# Redesigning an antibody Fv against SwrAA

The target was the Bacillus swarming motility protein SwrAA: MGKKSSTIRKKIFEQLFQEMKKRDNSLHLSNVRVYKGVQFFCIYLANYTEIKHIDEICKIVIEDFFQYLLNNQKQNGMSLSDMKKTISAIQEITNVSSCEHLFDFSLSNLSLWAKLK

The starting Fv, with heavy (H:) and light (L:) chains each numbered sequentially: VH: QVQLQQPGAELVKPGASVKLSCKASGYTFTGYRMNWVKQRPGQGLEWIGNVFPKYGDTNYNEKFKNKATLTVDTSSSTAYMQLSSLTSDDSAFYYCVRSDHLILQYWGQGTLVTVSA VL: EIVMTQAAPSVPVTPGESVSISCRSSKSLKTPGGSLLLNWFLQRPGQSPQLLIYRASRRFSGVPDRFSGSGSETAFTLRTSRVEAEDVGVYYCMQNLELPLTFGSGTKLELK

Structure prediction before any mutation:
């Protein structure tokens, strides 16, 4: 998607994933499936976005990643349960609720949550 | 209310430098990239680059890499662009623009830089 | 670098008309998630640009619903129905799929 070299993409991936590990206070990454899912997220960011820092991650990026997972479910090997756990982990680790102008992943968005079951 | 305050005009001599300011209010300054856009009078728009205020890292359009230097002062919520070695080609409006995921959402009113002997 | 092309430099309009403005990209603007990373701005005379549409079809906060956007991978259209005098200005498309961000040359909406 972008014109970044593979070396630059690897550096960005390593930086993002190290930051995710550092901020994983609830130990989401001890779950092997969540660990792999968060790695997919950091690979996605490195390959398809211009994000360099975890603090740049807001609602619109997480929504785009979720749609990417749904569109490629058979290829990525993730169950809907794995996707739900991964998205929940990403939101908590990135503290997305503290970003201004973000939407709420509340139960009132039943269409979204139905897709995650 | 997101606001980006820029001085209206700067008159400078060829060969000099100018440092344009953009004072932000109404949002968390460190959470969003600040972009700069050039518009010569009666002409189109060119993206110069951006800066992420929390860490100070930048992206530059290659065209402007040796012309513009982007910095921030987080204590005053102010972004700066220094333009060096000014020529008549640098006479333009310069806008600061707050973005989220490179969606250029909020624009300052622009500073008209006039380079004349 | 992605080239954005707005073939029409101006479009004359009578208030109350519907009008469409076209934009093409030199490369697909579609993400792996299926989003189209195309934005529309209006610059009214003497003002800075303002965002109208992002992701090809989503209206930004405060933008009247008479503005709509559509498109596919490389071809995009901004439509405004029942044009008002305040809609006069220059319309720019911009891609935000990759850096550098690039704009179309603009299409000026003029009163007849």
């Amino acid at each position: 998607m972008g014109k970044k070299s593979s070396t630059i993409r690897k550096k960005i991936f390593e930086q993002l994933f190290q930051e995710m590990k550092k901020r994983d206070n609830s130990l989401h990454l001890s779950n092997v499936r969540v660990y792999k899912g968060v790695q997919f997220f950091c690979i996605y960011l490195a390959n398809y976005t211009e994000i360099k820092h975890i603090d740049e991650i807001c609602k619109i990026v997480i929504e785009d990643f979720f749609q990417y997972l749904l569109n490629n479910q058979k290829q990525n090997g993730m169950s809907l349960s794995d996707m739900k756990k991964t998205i929940s982990a990403i939101q908590e680790i990135t503290n997305v609720s503290s970003c201004e102008h973000l939407f709420d992943f509340s139960l009132s968005n039943l269409s979204l949550w139905a897709k995650l079951k | 209310q997101v606001q980006l305050q820029q001085p209206g005009a700067e008159l400078v001599k060829p060969g000099a430098s100018v440092k344009l300011s953009c004072k932000a209010s109404g949002y968390t300054f460190t959470g969003y990239r600040m972009n700069w856009v050039k518009q010569r009078p009666g002409q189109g728009l060119e993206w110069i680059g951006n800066v992420f205020p929390k860490y100070g890292d930048t992206n530059y359009n290659e065209k402007f890499k040796n012309k513009a230097t982007l910095t921030v002062d987080t204590s005053s919520s102010t972004a700066y662009m220094q333009l060096s070695s000014l020529t008549s080609d640098d006479s333009a409006f310069y806008y600061c623009v707050r973005s989220d995921h490179l969606i250029l959402q909020y624009w300052g009113q622009g500073t008209l830089v006039t380079v004349s002997a | 670098e992605i080239v954005m092309t707005q073939a029409a430099p101006s479009v004359p309009v009578t208030p109350g008309e519907s009008v469409s403005i076209s934009c093409r990209s030199s490369k697909s603007l579609k993400t792996p998630g299926g989003s189209l990373l195309l934005n529309w701005f209006l610059q009214r005379p003497g003002q800075s640009p303002q965002l109208l549409i992002y992701r090809a079809s989503r209206r930004f906060s405060g933008v009247p619903d008479r503005f709509s956007g559509s498109g596919s991978e490389t071809a995009f259209t901004l439509r405004t129905s029942r044009v008002e005098a305040e809609d006069v200005g220059v319309y720019y498309c911009m891609q935000n799929l990759e850096l550098p961000l690039t704009f179309g040359s603009g299409t000026k909406l003029e009163l007849k």

All structures and binding outcomes described here were predicted by computation rather than measured.

## CDR-H2, CDR-H3 and CDR-L2

Trial 1 made the replacement H:F52H in CDR-H2, where the phenylalanine had rested against target His53, Asp55 and Glu56. The variant ranked higher and became the parent, the design on which further replacements were made. H:His52 retained only the Glu56 contact, while H:Lys54 stopped packing against target Asp55 and L:Gly33 lost a backbone hydrogen bond to target Asn71. These losses did not explain the gain, though a smaller, polar ring may have suited the acidic patch.

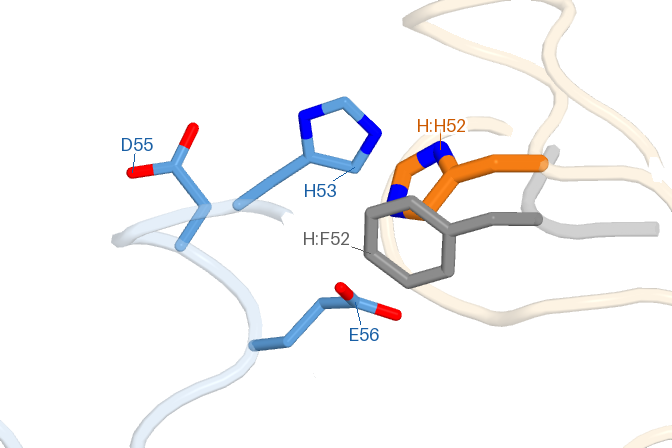
H:F52H beside target His53, Asp55 and Glu56, with the old side chain gray, the new one orange and target residues blue. These views use one predicted model apiece and draw its polar contacts as dashes; the discussion ignores those that don't recur across predictions.

Trial 2 combined H:D100Q/L:R55D. In CDR-H3, H:Asp100 had grazed target His101; in CDR-L2, L:Arg55 had lain against target Ile60 and formed a salt bridge with Asp64. The pair was predicted to boost binding and was carried forward. H:Gln100 settled against target Cys58, Cys99 and Leu102, whereas L:Asp55 only brushed Ile60. Elsewhere, H:His52 met target His53, L:Tyr54 met target Ile60, and the L:Gly33 backbone hydrogen-bonded to target Tyr44. A neutral amide was plausibly easier to bury among nonpolar residues than a carboxylate, but neither replacement was tested alone.

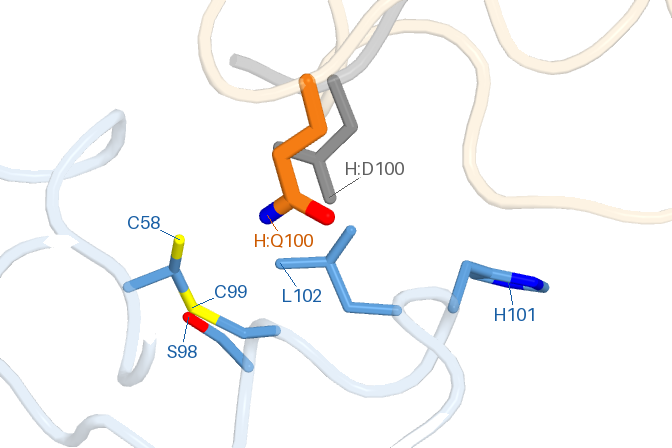
H:D100Q with target Cys58, Cys99, His101 and Leu102.

## CDR-H1, CDR-L1 and neighboring loops

Trial 3 introduced H:Y32V/L:S61E. H:Tyr32 had lightly touched target Ser98 and His101, and L:Ser61 had no lasting partner. The ranking hardly moved, so the parent stayed. H:Val32 made no steady contact, and L:Glu61 just reached target His101. Target Asp55 gained a hydrogen bond from H:His52 but lost its bonds to H:Lys54 and H:Tyr55, and H:Asp57 no longer packed against target His53. Both edited positions appeared peripheral.

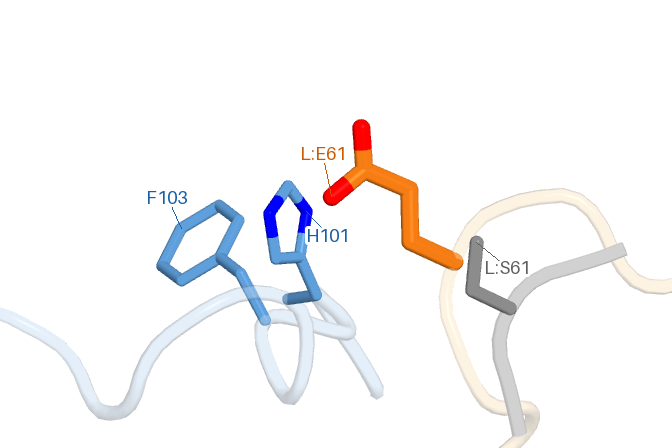
L:S61E near target His101 and Phe103.

Trial 4 tested H:D57L/L:G33F. H:Asp57 had both hydrogen-bonded to and leaned on target His53, and the L:Gly33 backbone had bonded to target Tyr44. This combination was expected to reduce affinity sharply and was dropped. No reliable binding arrangement emerged, so new contacts could not be read. Removing a polar partner of target His53, crowding the glycine's site with a ring, or both could have been responsible.

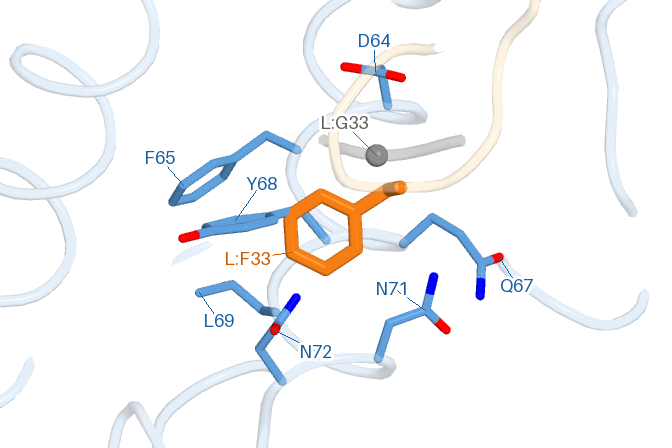
L:G33F laid onto the parent's pose, near target Asp64, Gln67, Tyr68 and Asn71.

Trial 5 made H:Y32K/L:K27R. In the parent, H:Tyr32 skimmed target Ser98 and His101, and L:Lys27 had no steady contact. Predicted binding was essentially unchanged, and the parent was retained. H:Lys32 and L:Arg27 barely reached target Glu100 and Met1, respectively, probably too loosely to matter. The CDR-H2 contacts shifted as in trial 3, and L:Ser35 gained a backbone hydrogen bond to target Asp64.

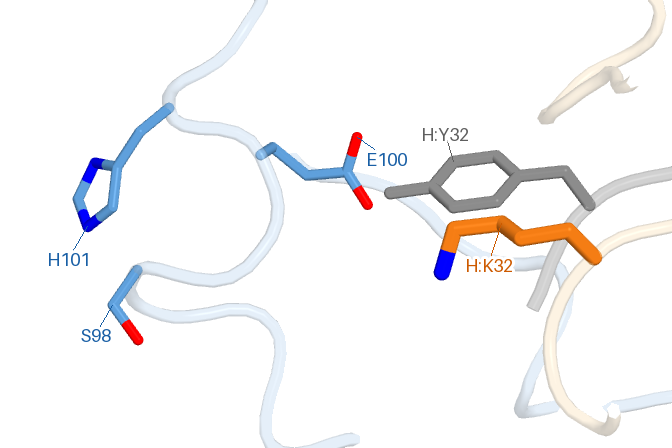
H:Y32K near target Ser98, Glu100 and His101.

Trial 6 applied L:D55R/L:R58K, restoring one arginine and replacing another. L:Asp55 had brushed target Ile60, while L:Arg58 had formed a salt bridge with target Glu63 and rested on Leu107. The variant came out behind in the prediction and was set aside. L:Arg55 lay against target Ile60 and hydrogen-bonded to its backbone, but L:Lys58 found no steady partner and L:Gly33 lost its bond to target Tyr44. Those losses may have outweighed the gains, although the cost could not be assigned to either replacement.

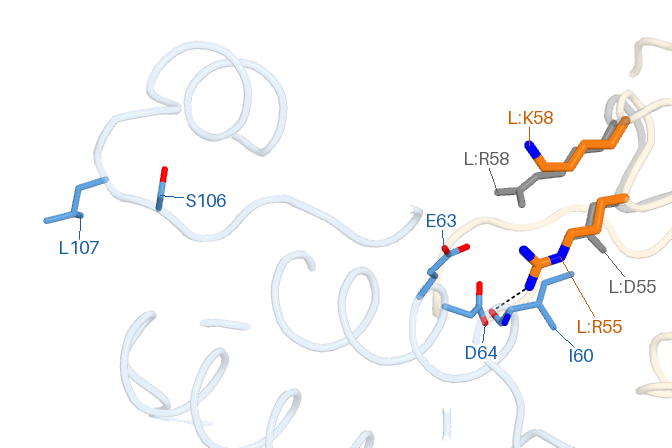
L:D55R/L:R58K with target Ile60, Glu63, Asp64 and Leu107.

Trial 7, H:D57L/L:G33H, again altered the residues that hydrogen-bonded to target His53 and Tyr44. It ranked far lower and was discarded. As in trial 4, the complex could not be modelled with confidence. A more polar ring at L:33 thus brought no rescue, but because both trials included H:D57L, neither showed whether the glycine itself was essential.

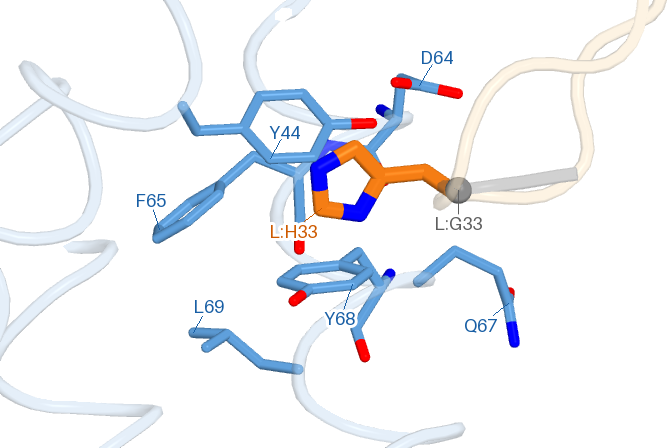
L:G33H laid onto the parent's pose, near target Tyr44, Asp64 and Tyr68.

## The heavy-chain loops and CDR-L3

Trial 8 made the single replacement H:Y55R. The tyrosine had lain against target His53 and hydrogen-bonded to target Asp55. The change was predicted to diminish binding greatly and was not kept. No trustworthy pose was obtained. Since trials 3 and 5 had lost the hydrogen bond without penalty, likelier causes were the missing aromatic ring or a new positive charge near target Arg23.

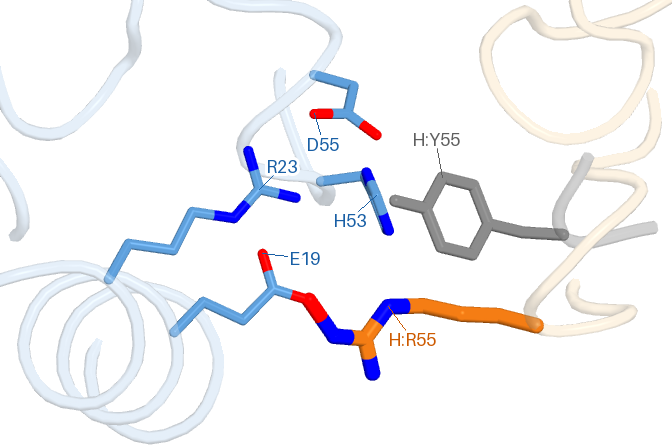
H:Y55R with target Glu19, Arg23, His53 and Asp55.

Trial 9 tried H:L102I in CDR-H3, where leucine had sat against target Glu50. It was expected neither to help nor to hurt, and the parent stood. Isoleucine held the same contact, while L:Tyr54 gained packing against target Leu102 and L:Asp55 against target Ile60. Either branched shape seemed able to cover the glutamate's aliphatic stem.

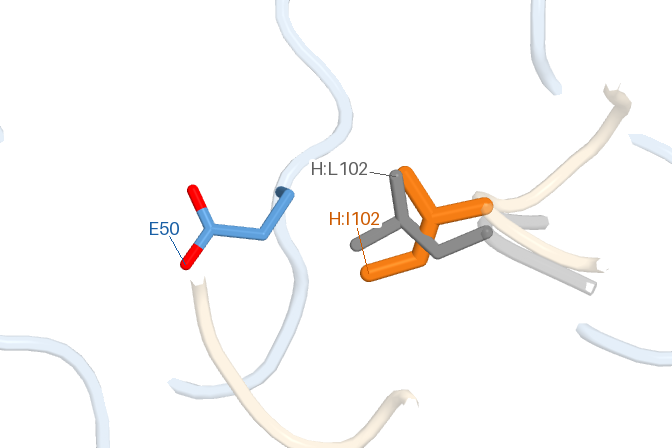
H:L102I beside target Glu50.

Trial 10 placed H:G26D at a CDR-H1 position with no stable target contact. The variant ranked level with the parent and was not adopted. The aspartate also found no partner, presumably because it lay too far from the target.

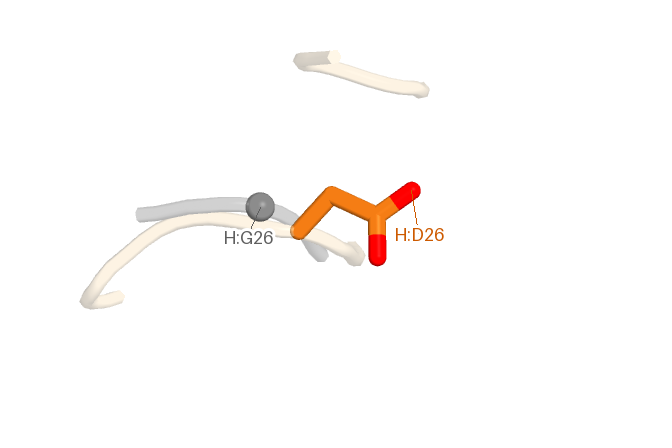
H:G26D, with no target residue close enough to be drawn.

Trial 11 paired L:S61G/L:L99I. The serine had no regular contact, and L:Leu99 in CDR-L3 had rested on target Glu50. The prediction was about even, leaving the parent in place. L:Gly61 grazed target Asp104, and L:Ile99 preserved the Glu50 packing, again suggesting that this site tolerated either isomer.

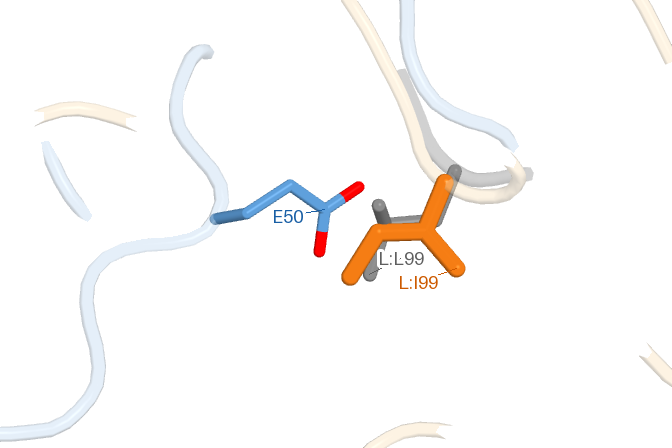
L:L99I beside target Glu50.

## Around target Asp55, Ile60 and Glu63

Trial 12 made H:G31P/L:L37R, in CDR-H1 and CDR-L1, where neither old residue had steadily touched the target. Together they were expected to enhance affinity, and the variant became the parent. H:Pro31 packed against target Asp55, which now hydrogen-bonded to H:His52 in place of its bonds to H:Lys54 and H:Tyr55. L:Arg37 brushed target Ile60, and H:His101 gained contact with target Thr49. Proline may have added surface and stiffened its loop, but the two contributions were not separated.

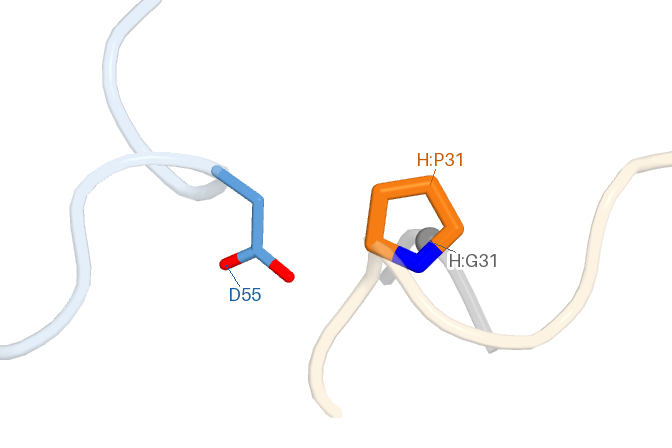
H:G31P beside target Asp55.

Trial 13 applied L:R37V to that new arginine, with its faint contact to target Ile60. The replacement was expected to hurt, so arginine remained. Valine had no steady partner, H:His101 lost its packing against target Ile60, and L:Gly33 lost its bond to target Tyr44. Arginine may therefore have supported neighboring loops indirectly, although this trial compared it only with valine, not the original leucine.

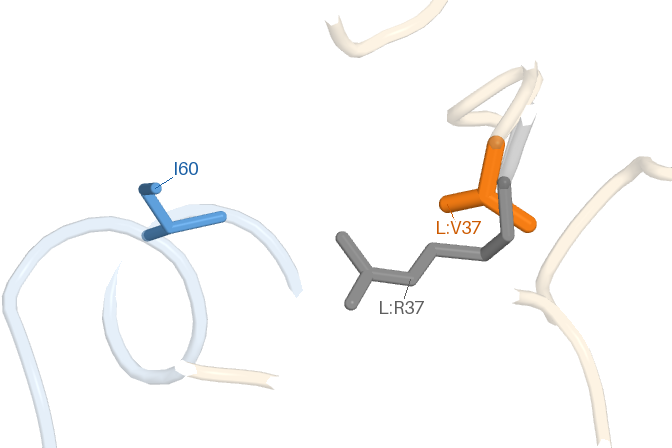
L:R37V near target Ile60.

Trial 14 tested L:R58Y, where the arginine by now only skimmed target Glu63. The variant came out roughly even in the prediction and was not carried forward. The tyrosine leaned on target Ser108, apparently trading one minor contact for another.

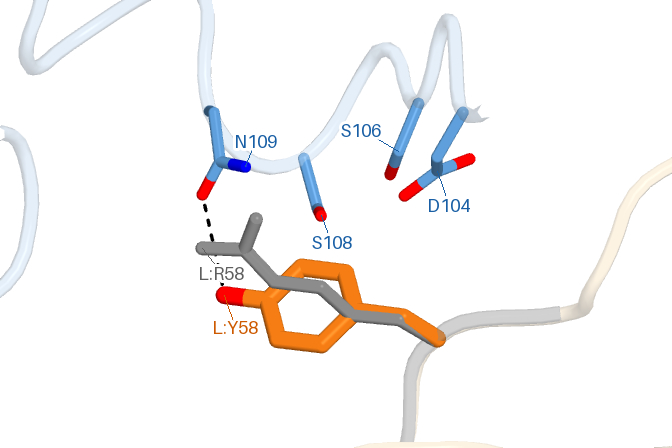
L:R58Y with the parent laid onto the variant's pose, near target Asp104, Ser106, Ser108 and Asn109.

## The whole interface

The best design came from trial 12 and carried H:G31P/H:F52H/H:D100Q/L:L37R/L:R55D. It ranked far higher than the starting Fv, and its interface was predicted with confidence.

Its sequences were: VH: QVQLQQPGAELVKPGASVKLSCKASGYTFTPYRMNWVKQRPGQGLEWIGNVHPKYGDTNYNEKFKNKATLTVDTSSSTAYMQLSSLTSDDSAFYYCVRSQHLILQYWGQGTLVTVSA VL: EIVMTQAAPSVPVTPGESVSISCRSSKSLKTPGGSLRLNWFLQRPGQSPQLLIYDASRRFSGVPDRFSGSGSETAFTLRTSRVEAEDVGVYYCMQNLELPLTFGSGTKLELK

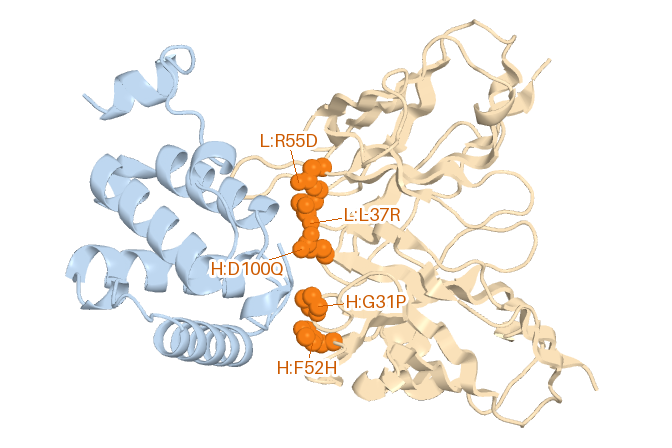
The final complex, with the target pale blue, the binder pale orange and side chains that differ from the start as orange spheres.

The predictions favored a polar and aromatic heavy-chain surface against target Lys52 through Glu56. Histidine was preferred to phenylalanine at H:52, alongside the H:Tyr55 ring and H:Asp57 on target His53. H:Pro31 rested on target Asp55, while the untested H:Arg33 and H:Asn59 bonded to target Glu56 and Lys52, respectively.

In CDR-H3, the favored design set neutral H:Gln100 on target Cys58 and H:His101 on target Thr49, Ile60 and Val61. Leucine or isoleucine served about equally at H:102 and L:99, against target Glu50.

On the light chain, L:Pro32 lay among target Tyr44, Tyr48 and Tyr68, with the L:Gly33 backbone bonded to Tyr44. L:Thr31 and L:Ser35 hydrogen-bonded to target Asp64, and L:Tyr54 covered target Ile60. Arginine outranked valine at L:37, whereas H:Pro31, H:Gln100 and L:Asp55 were supported only as members of pairs.

The predictions disfavored arginine at H:55, leucine at H:57 combined with a ring at L:33, and L:D55R/L:R58K. Adding charge at the margins, at H:26, H:32 or L:61, brought no predicted benefit.